User: The target is a putative reductase from Actinomycetes.

Target sequence: MADLPAAVSIVTTTSATGELHGATISAVTSLSKTPPMLLVCLDANSETLAALEIGRGFLVHIVSESQQDVAMAFAGKGKEKFEKTEWSLSGSGCPRFDEATVVFECSVESMTPGGDHTIVVGNILAIDHAADRSPVVYHRQRMFATSSQ

Starting antibody Fv, with each chain numbered sequentially: VH: DVQLQESGPSLVKPSQTLSLTCSVTGDSISNVPWSWIRKFPGNRLEYMGYVFNKRNKYYNPSLKSRISITRDTSKNQYYLDLNSVTTEDTATYYCANAGFAYWGQGTLVTVSA VL: DIVLTQSPATLSVTPGNSVSLSCRASQSVGNNLHWYQQKSHESPRLLIKYASQRESGIPSRFSGSGSGTDFTLSINSVETEDFGMYFCQQRYKRPSTFGGGTKLEIK

Modelled complex:
Amino acid sequence: MADLPAAVSIVTTTSATGELHGATISAVTSLSKTPPMLLVCLDANSETLAALEIGRGFLVHIVSESQQDVAMAFAGKGKEKFEKTEWSLSGSGCPRFDEATVVFECSVESMTPGGDHTIVVGNILAIDHAADRSPVVYHRQRMFATSSQ
Amino acid sequence: DVQLQESGPSLVKPSQTLSLTCSVTGDSISNVPWSWIRKFPGNRLEYMGYVFNKRNKYYNPSLKSRISITRDTSKNQYYLDLNSVTTEDTATYYCANAGFAYWGQGTLVTVSA
Amino acid sequence: DIVLTQSPATLSVTPGNSVSLSCRASQSVGNNLHWYQQKSHESPRLLIKYASQRESGIPSRFSGSGSGTDFTLSINSVETEDFGMYFCQQRYKRPSTFGGGTKLEIK
């Protein structure tokens, strides 16, 4: 699976108690146009997944070339990543990285086990595009900006 | 079980600084943004802002440079300072978590000469 | 700022009857609209999140509907404990804002 190229994304959410969670992922895909939906796959043991429930708001950031260090920081565990990165709370209270190529504002529709991951289906409530930024692709355990082809 | 309790003076003179403390029990404040909200006479609610750390905080533009929200994780407390108050700052002040699921009891602050 | 307009300002009802409270936003907030109850001398209590999702522990007689700019809180078979103030809140765009409230009182 390391040979399968995938867009680098960061999922963020805020738990019921207000704790911030976030994880770098590479399994994001569009699911539905009507209603607008996407899915993400989160490690079954991740703290980010544990903070999600039906209806919980979450953000999916398509990481831009300027955010490779943020993406690496959110590939690890621990809360220090929020102390050491720049973000803002969205209106829904989720950490938002304003330099992302795209930010999808979502709510959880369903969660389905899939091996060592959970498939989280999200209703897309809003999309924020920055057309002048190049996304980052993960391939063979390395990250590439698409503009550097 | 998370509980929040506001404390501070109930009376402040105009032009002074209003200073309030929110004490949090049942969880640590270090990884959670915490908010202040106020309710004016006449039942109008206003979101004032949040604090996470020095880098990541937000203040309602309506309050501009008058507001500061800070925290002390060793005491598990966070604070509101509102400068240069007028009688229009008379309100009940609440602390709350970022999701607004937990609120303090509220403390009435009257600004009067 | 996004303005939320709640109507009616006061709603008088006999216990056992059903009511609907309206909240209208000055621009679309998607489903990022939340409802609170506040009784005298109490702090606000979250009832409905994301327009339609009951918070844990909220009785099923409370339900929410709507999206975009028009939202409704419905209370089926009002009980005496339900009297008080009801506020809507948008969390779509900063700063978060609240409606002016609807007072639910006994007829």

Advisor: The effect of each mutation is inferred from predictions, so structures and outcomes alike are computed, not measured.

User: Would heavy P33S/light K93N strengthen how the binder grips the target?

Advisor: No, the predicted grip is far weaker, and the starting design remains the running best. Heavy Pro33 rests against the target's Leu20 and Leu89, while light Lys93 only grazes its Gly91. The mutant cannot be placed reliably. Polar serine may suit the two leucines poorly, but either mutation could be responsible.

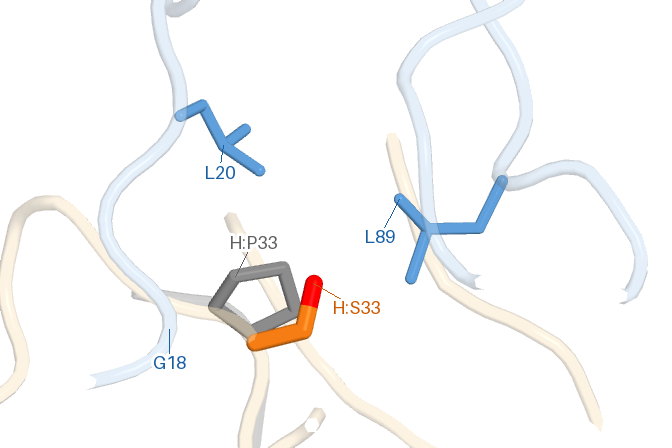
Heavy P33S, laid onto the earlier design's pose, near target Gly18, Leu20 and Leu89, with the old side chain gray, the new one orange and the target's residues blue. These views use one predicted model apiece and draw its polar contacts as dashes; the text counts only contacts that most of the models share.

User: Predict the outcome of heavy F52L/light R94A on complex formation.

Advisor: Complex formation is predicted to be strongly disfavoured, so both are dropped. Heavy Phe52 nestles among the target's Leu20, Phe82, Glu83 and Trp87, whereas light Arg94 just brushes its Ser88 and Leu89. The mutant's pose is uncertain, though the smaller leucine plausibly underfills that largely hydrophobic site.

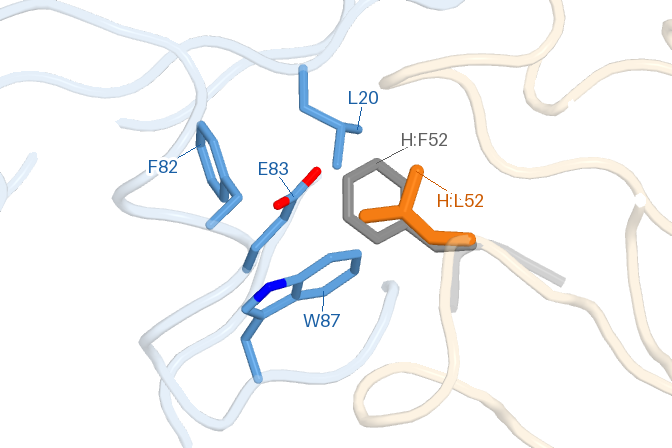
Heavy F52L beside target Leu20, Phe82, Glu83 and Trp87.

User: If the binder carried heavy N56Y/light Y92R, would its binding get stronger?

Advisor: No, it is expected to weaken sharply, and neither is kept. Heavy Asn56 hydrogen-bonds to the backbone of target Thr85 and Trp87, and light Tyr92 lies against target Ala126. No trustworthy pose emerges. Tyrosine may be too bulky to replace those short-range bonds, and arginine may suit a nonpolar neighbour poorly.

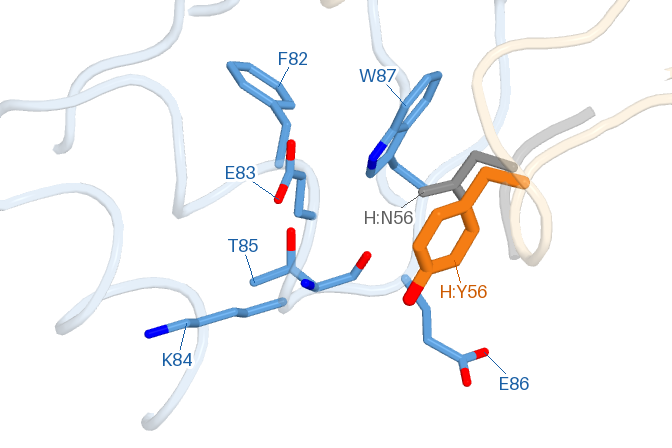
Heavy N56Y beside the target stretch from Phe82 to Trp87.

User: Would heavy G99A tighten the grip?

Advisor: Yes, the predicted grip strengthens, and this mutant becomes the running best. Heavy Gly99, in CDR-H3, has no consistent target contact, and alanine only skims target Ala16. That hardly explains the gain; alanine may also steady the loop by restricting its backbone.

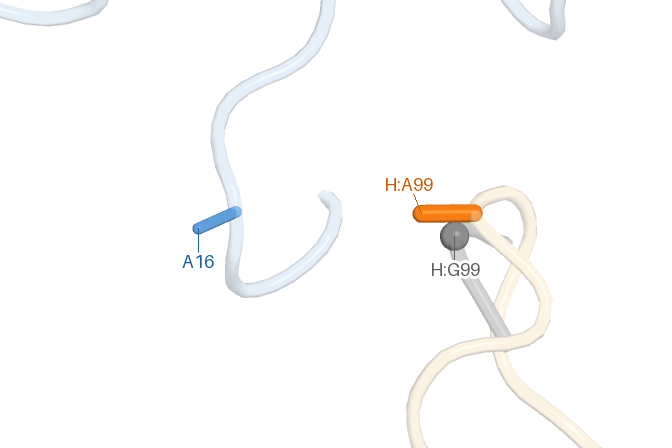
Heavy G99A beside target Ala16.

User: What does heavy Y50N/light Y92L do to complex formation?

Advisor: It is predicted to be disfavoured, so the running best stands. Heavy Tyr50 both leans on target Leu89 and hydrogen-bonds to its backbone; asparagine keeps the touch but loses the bond, probably for lack of reach. At light 92, leucine meets target Glu105 instead of Ala126. Heavy Asn31 also loses its backbone bond to target Leu20, and new bonds elsewhere apparently fail to compensate.

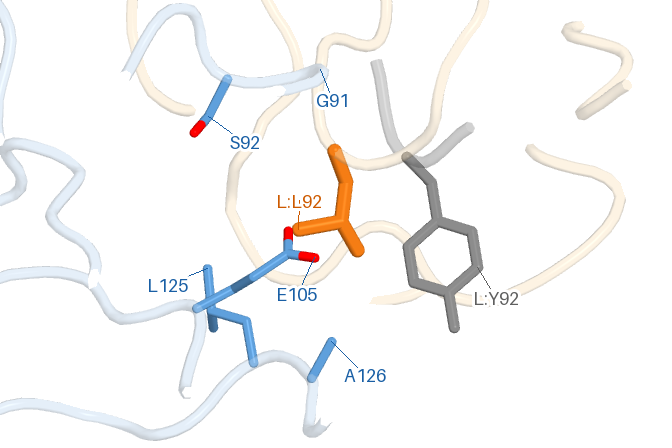
Light Y92L among target Gly91, Ser92, Glu105, Leu125 and Ala126.

User: With light Q53N/Y92F, would binding get stronger?

Advisor: Yes, it is expected to get stronger, and both join the running best. Light Gln53 hardly reaches the target's Gly55 and Ser107, but the shorter asparagine hydrogen-bonds to the backbone of its Ile54. Light Phe92, lacking tyrosine's hydroxyl, shifts from target Ala126 to Leu125, a natural hydrophobic partner. Light Asn31 also gains a bond to target Gly55's backbone. The two mutations' shares cannot be separated.

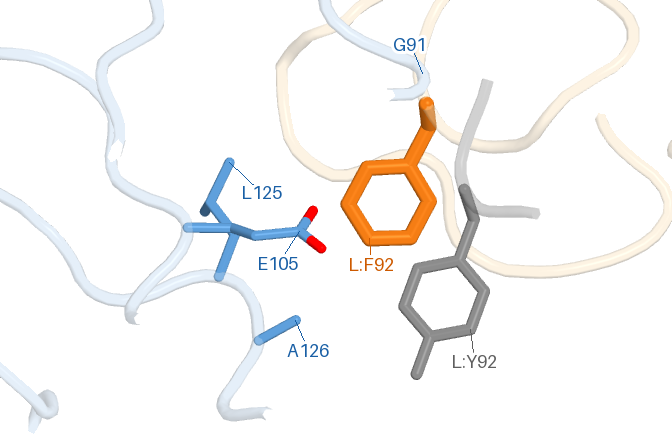
Light Y92F among target Gly91, Glu105, Leu125 and Ala126.

User: Would heavy V32I/light R94Q strengthen the hold on the target?

Advisor: Yes, the modelled hold is stronger, and both are carried forward. Heavy Ile32 covers target Gly18 and Glu19 as valine does, with one more carbon. In the running best, light Arg94 bonds to target Leu89's backbone and touches Ser90; glutamine keeps both and adds target Gly91. A snugger fit at either site may outweigh the loss of heavy Asn31's backbone bond to target Leu20.

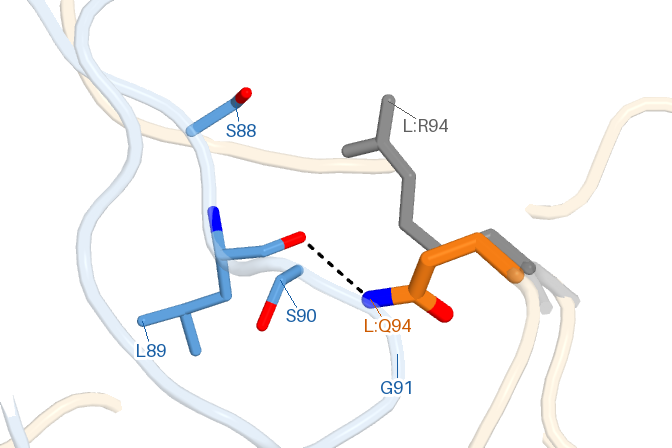
Light R94Q beside target Ser88, Leu89, Ser90 and Gly91.

User: Predict how heavy N56K/light N32T affects complex formation.

Advisor: It is predicted to be heavily disfavoured, and both are discarded. Heavy Asn56 now bonds to the backbone of target Phe82, Thr85 and Trp87. Lysine keeps only the Trp87 bond, while gaining a salt bridge with target Glu86. Light Thr32 settles against target Ser92, which asparagine only grazes, and light Tyr50 loses its bond to target Arg56. An exposed charge pair seems a poor trade for the amide's network.

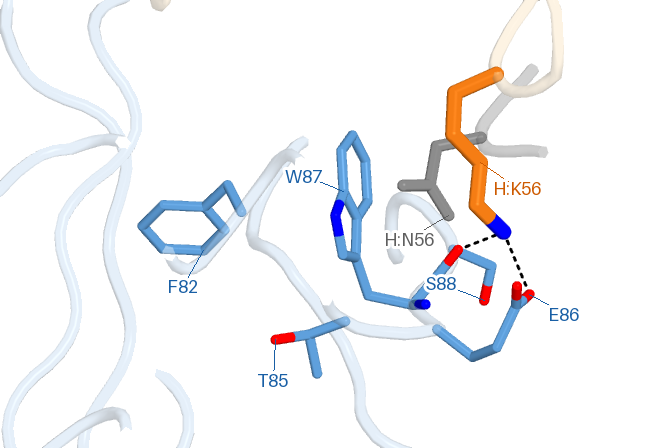
Heavy N56K beside target Phe82, Thr85, Glu86 and Trp87.

User: If the binder carried light K49D, would it bind more strongly?

Advisor: No, predicted binding weakens, so lysine stays. This framework residue forms a salt bridge with target Glu53 but sits near the like-charged target Arg56. Aspartate reverses the arrangement, pairing with Arg56 and facing Glu53's negative charge. Light Tyr50 also loses its bond to that arginine, which may tip the balance.

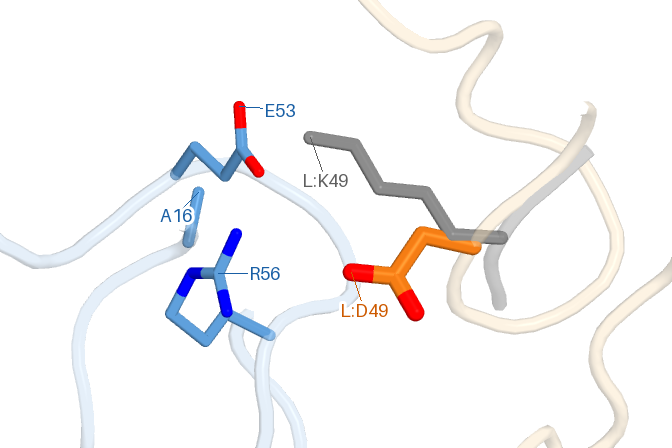
Light K49D near target Ala16, Glu53 and Arg56.

User: Would heavy R55Y/light N31Y improve the grip?

Advisor: No, the computed grip is much weaker, and neither is retained. Heavy Arg55 lies along target Glu86, a complementary charge, whereas tyrosine finds no lasting contact. Light Tyr31 gives up asparagine's bond to target Gly55's backbone and merely brushes target Leu125. Heavy Asn56 and light Tyr50 each lose a bond too. Both rings seem to displace useful polar contacts for little return.

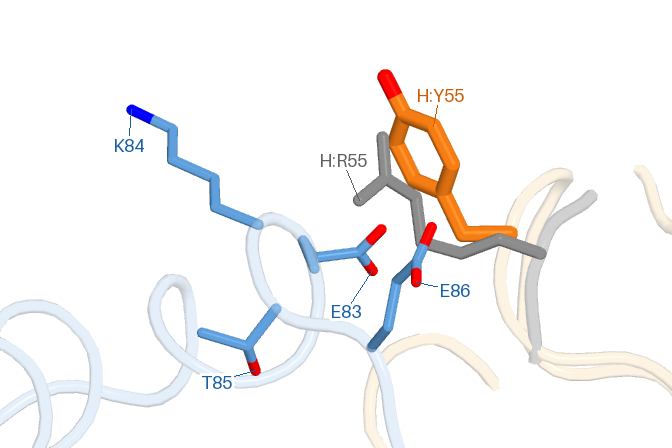
Heavy R55Y near target Glu83, Lys84, Thr85 and Glu86.

User: How does complex formation fare with heavy N31Y/light F92H?

Advisor: It is predicted to be strongly disfavoured, leaving the running best unchanged. Heavy Asn31 only skims target Glu19 and Leu20, while tyrosine rests on target Lys79 and Glu83. At light 92, the more polar histidine loosens phenylalanine's contact with target Leu125. That may matter, as may light Tyr50's lost bond to target Arg56, but neither mutation is tested alone.

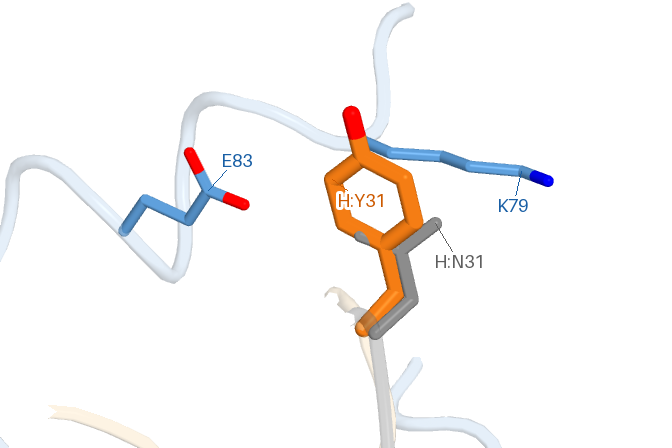
Heavy N31Y beside target Lys79 and Glu83.

User: Would binding get stronger if the binder carried heavy Y50T/light R91Y?

Advisor: No, it is expected to weaken, so both are left behind. Light Tyr91 preserves arginine's backbone bond with target Ser92 and adds contact from target Gly91 to Gly93. Heavy Thr50, however, loses the bond to target Leu89's backbone, and heavy Pro33 slips off that leucine. Both shorter replacements at heavy 50 lose this bond, suggesting that tyrosine's reach matters.

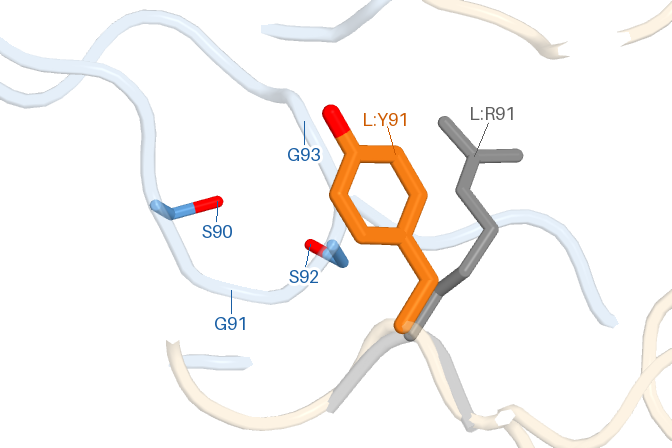
Light R91Y beside target Ser90, Gly91, Ser92 and Gly93.

User: Would heavy N56I/light N31S give a firmer grip?

Advisor: No, the predicted grip loosens greatly, and both asparagines stay. Heavy Ile56 touches target Glu86 and Trp87, but its hydrocarbon side chain cannot hydrogen-bond, and the backbone network disappears. Light Ser31 exchanges the bond to target Gly55 for contact with target Leu125, and light Tyr50 again loses its Arg56 bond. Every replacement of heavy Asn56 fares badly, though always alongside another mutation.

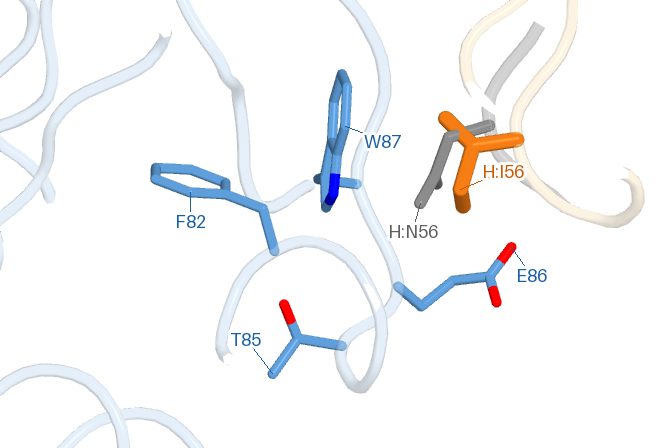
Heavy N56I beside target Phe82, Thr85, Glu86 and Trp87.

User: Predict the effect of heavy S30Y/light Y50G on complex formation.

Advisor: It is predicted to be sharply disfavoured, so neither is adopted. Heavy Ser30 scarcely meets target Glu83, while tyrosine bonds to it and touches target Lys79. But glycine removes light Tyr50's ring from target Gly55 and Arg56, along with its bond to the arginine. Light Asn31, Asn53 and Gln94 lose their bonds to the target's backbone too, suggesting the ring helps seat the whole light chain.

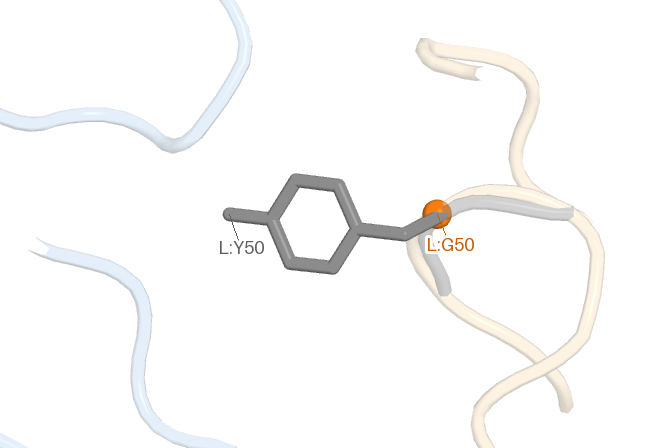
Light Y50G, with the old binder laid onto the new pose and no target residue close enough to be drawn.

User: If the binder carried heavy A101V/light N32M, would its binding get stronger?

Advisor: Yes, predicted binding strengthens, making this the running best. Heavy Val101 only grazes target Ala16, just as alanine does. Light Asn32 skims target Ser92 and Leu125, whereas the longer, flexible methionine lies against both and reaches target Ser107. Filling that space is the likelier explanation, though the valine may contribute.

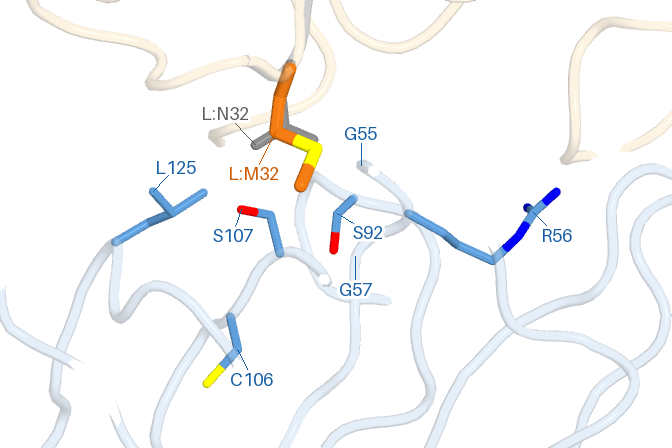
Light N32M among target residues including Ser92, Ser107 and Leu125.

User: Which design is best overall, and what does this target want from a binder?

Advisor: The best carries heavy V32I/G99A/A101V and light N32M/Q53N/Y92F/R94Q. It is predicted to bind far better than the start, with a confidently modelled interface.

Final sequence: VH: DVQLQESGPSLVKPSQTLSLTCSVTGDSISNIPWSWIRKFPGNRLEYMGYVFNKRNKYYNPSLKSRISITRDTSKNQYYLDLNSVTTEDTATYYCANAAFVYWGQGTLVTVSA VL: DIVLTQSPATLSVTPGNSVSLSCRASQSVGNMLHWYQQKSHESPRLLIKYASNRESGIPSRFSGSGSGTDFTLSINSVETEDFGMYFCQQRFKQPSTFGGGTKLEIK

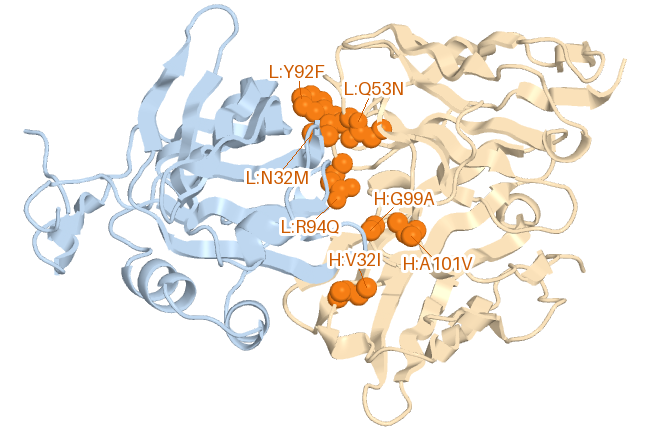
The whole final complex, with the target pale blue, the binder pale orange and the side chains that differ from the start as orange spheres.

Most mutations come in pairs, so individual preferences are inferences. On the heavy chain, the predictions favour Pro33 and aromatic Phe52 against the target's hydrophobic Leu20, Leu89, Phe82 and Trp87. They favour Tyr50's reach to target Leu89's backbone and Asn56's small amide against the backbone around target Trp87, with Arg55 and Arg71 facing target Glu86 and Glu83. Alanine beats glycine at heavy 99.

On the light chain, they favour hydrophobic Met32 and Phe92 around target Leu125, Tyr50 over target Gly55 and Arg56, and positive Lys49 beside target Glu53. The amides of Asn31, Asn53 and Gln94 suit the backbone of target Gly55, Ile54 and Leu89, respectively.

They argue against shrinking heavy Tyr50, heavy Phe52 or light Tyr50, reversing the charge at light 49, or trading bonds to the target's backbone for extra bulk or a salt bridge.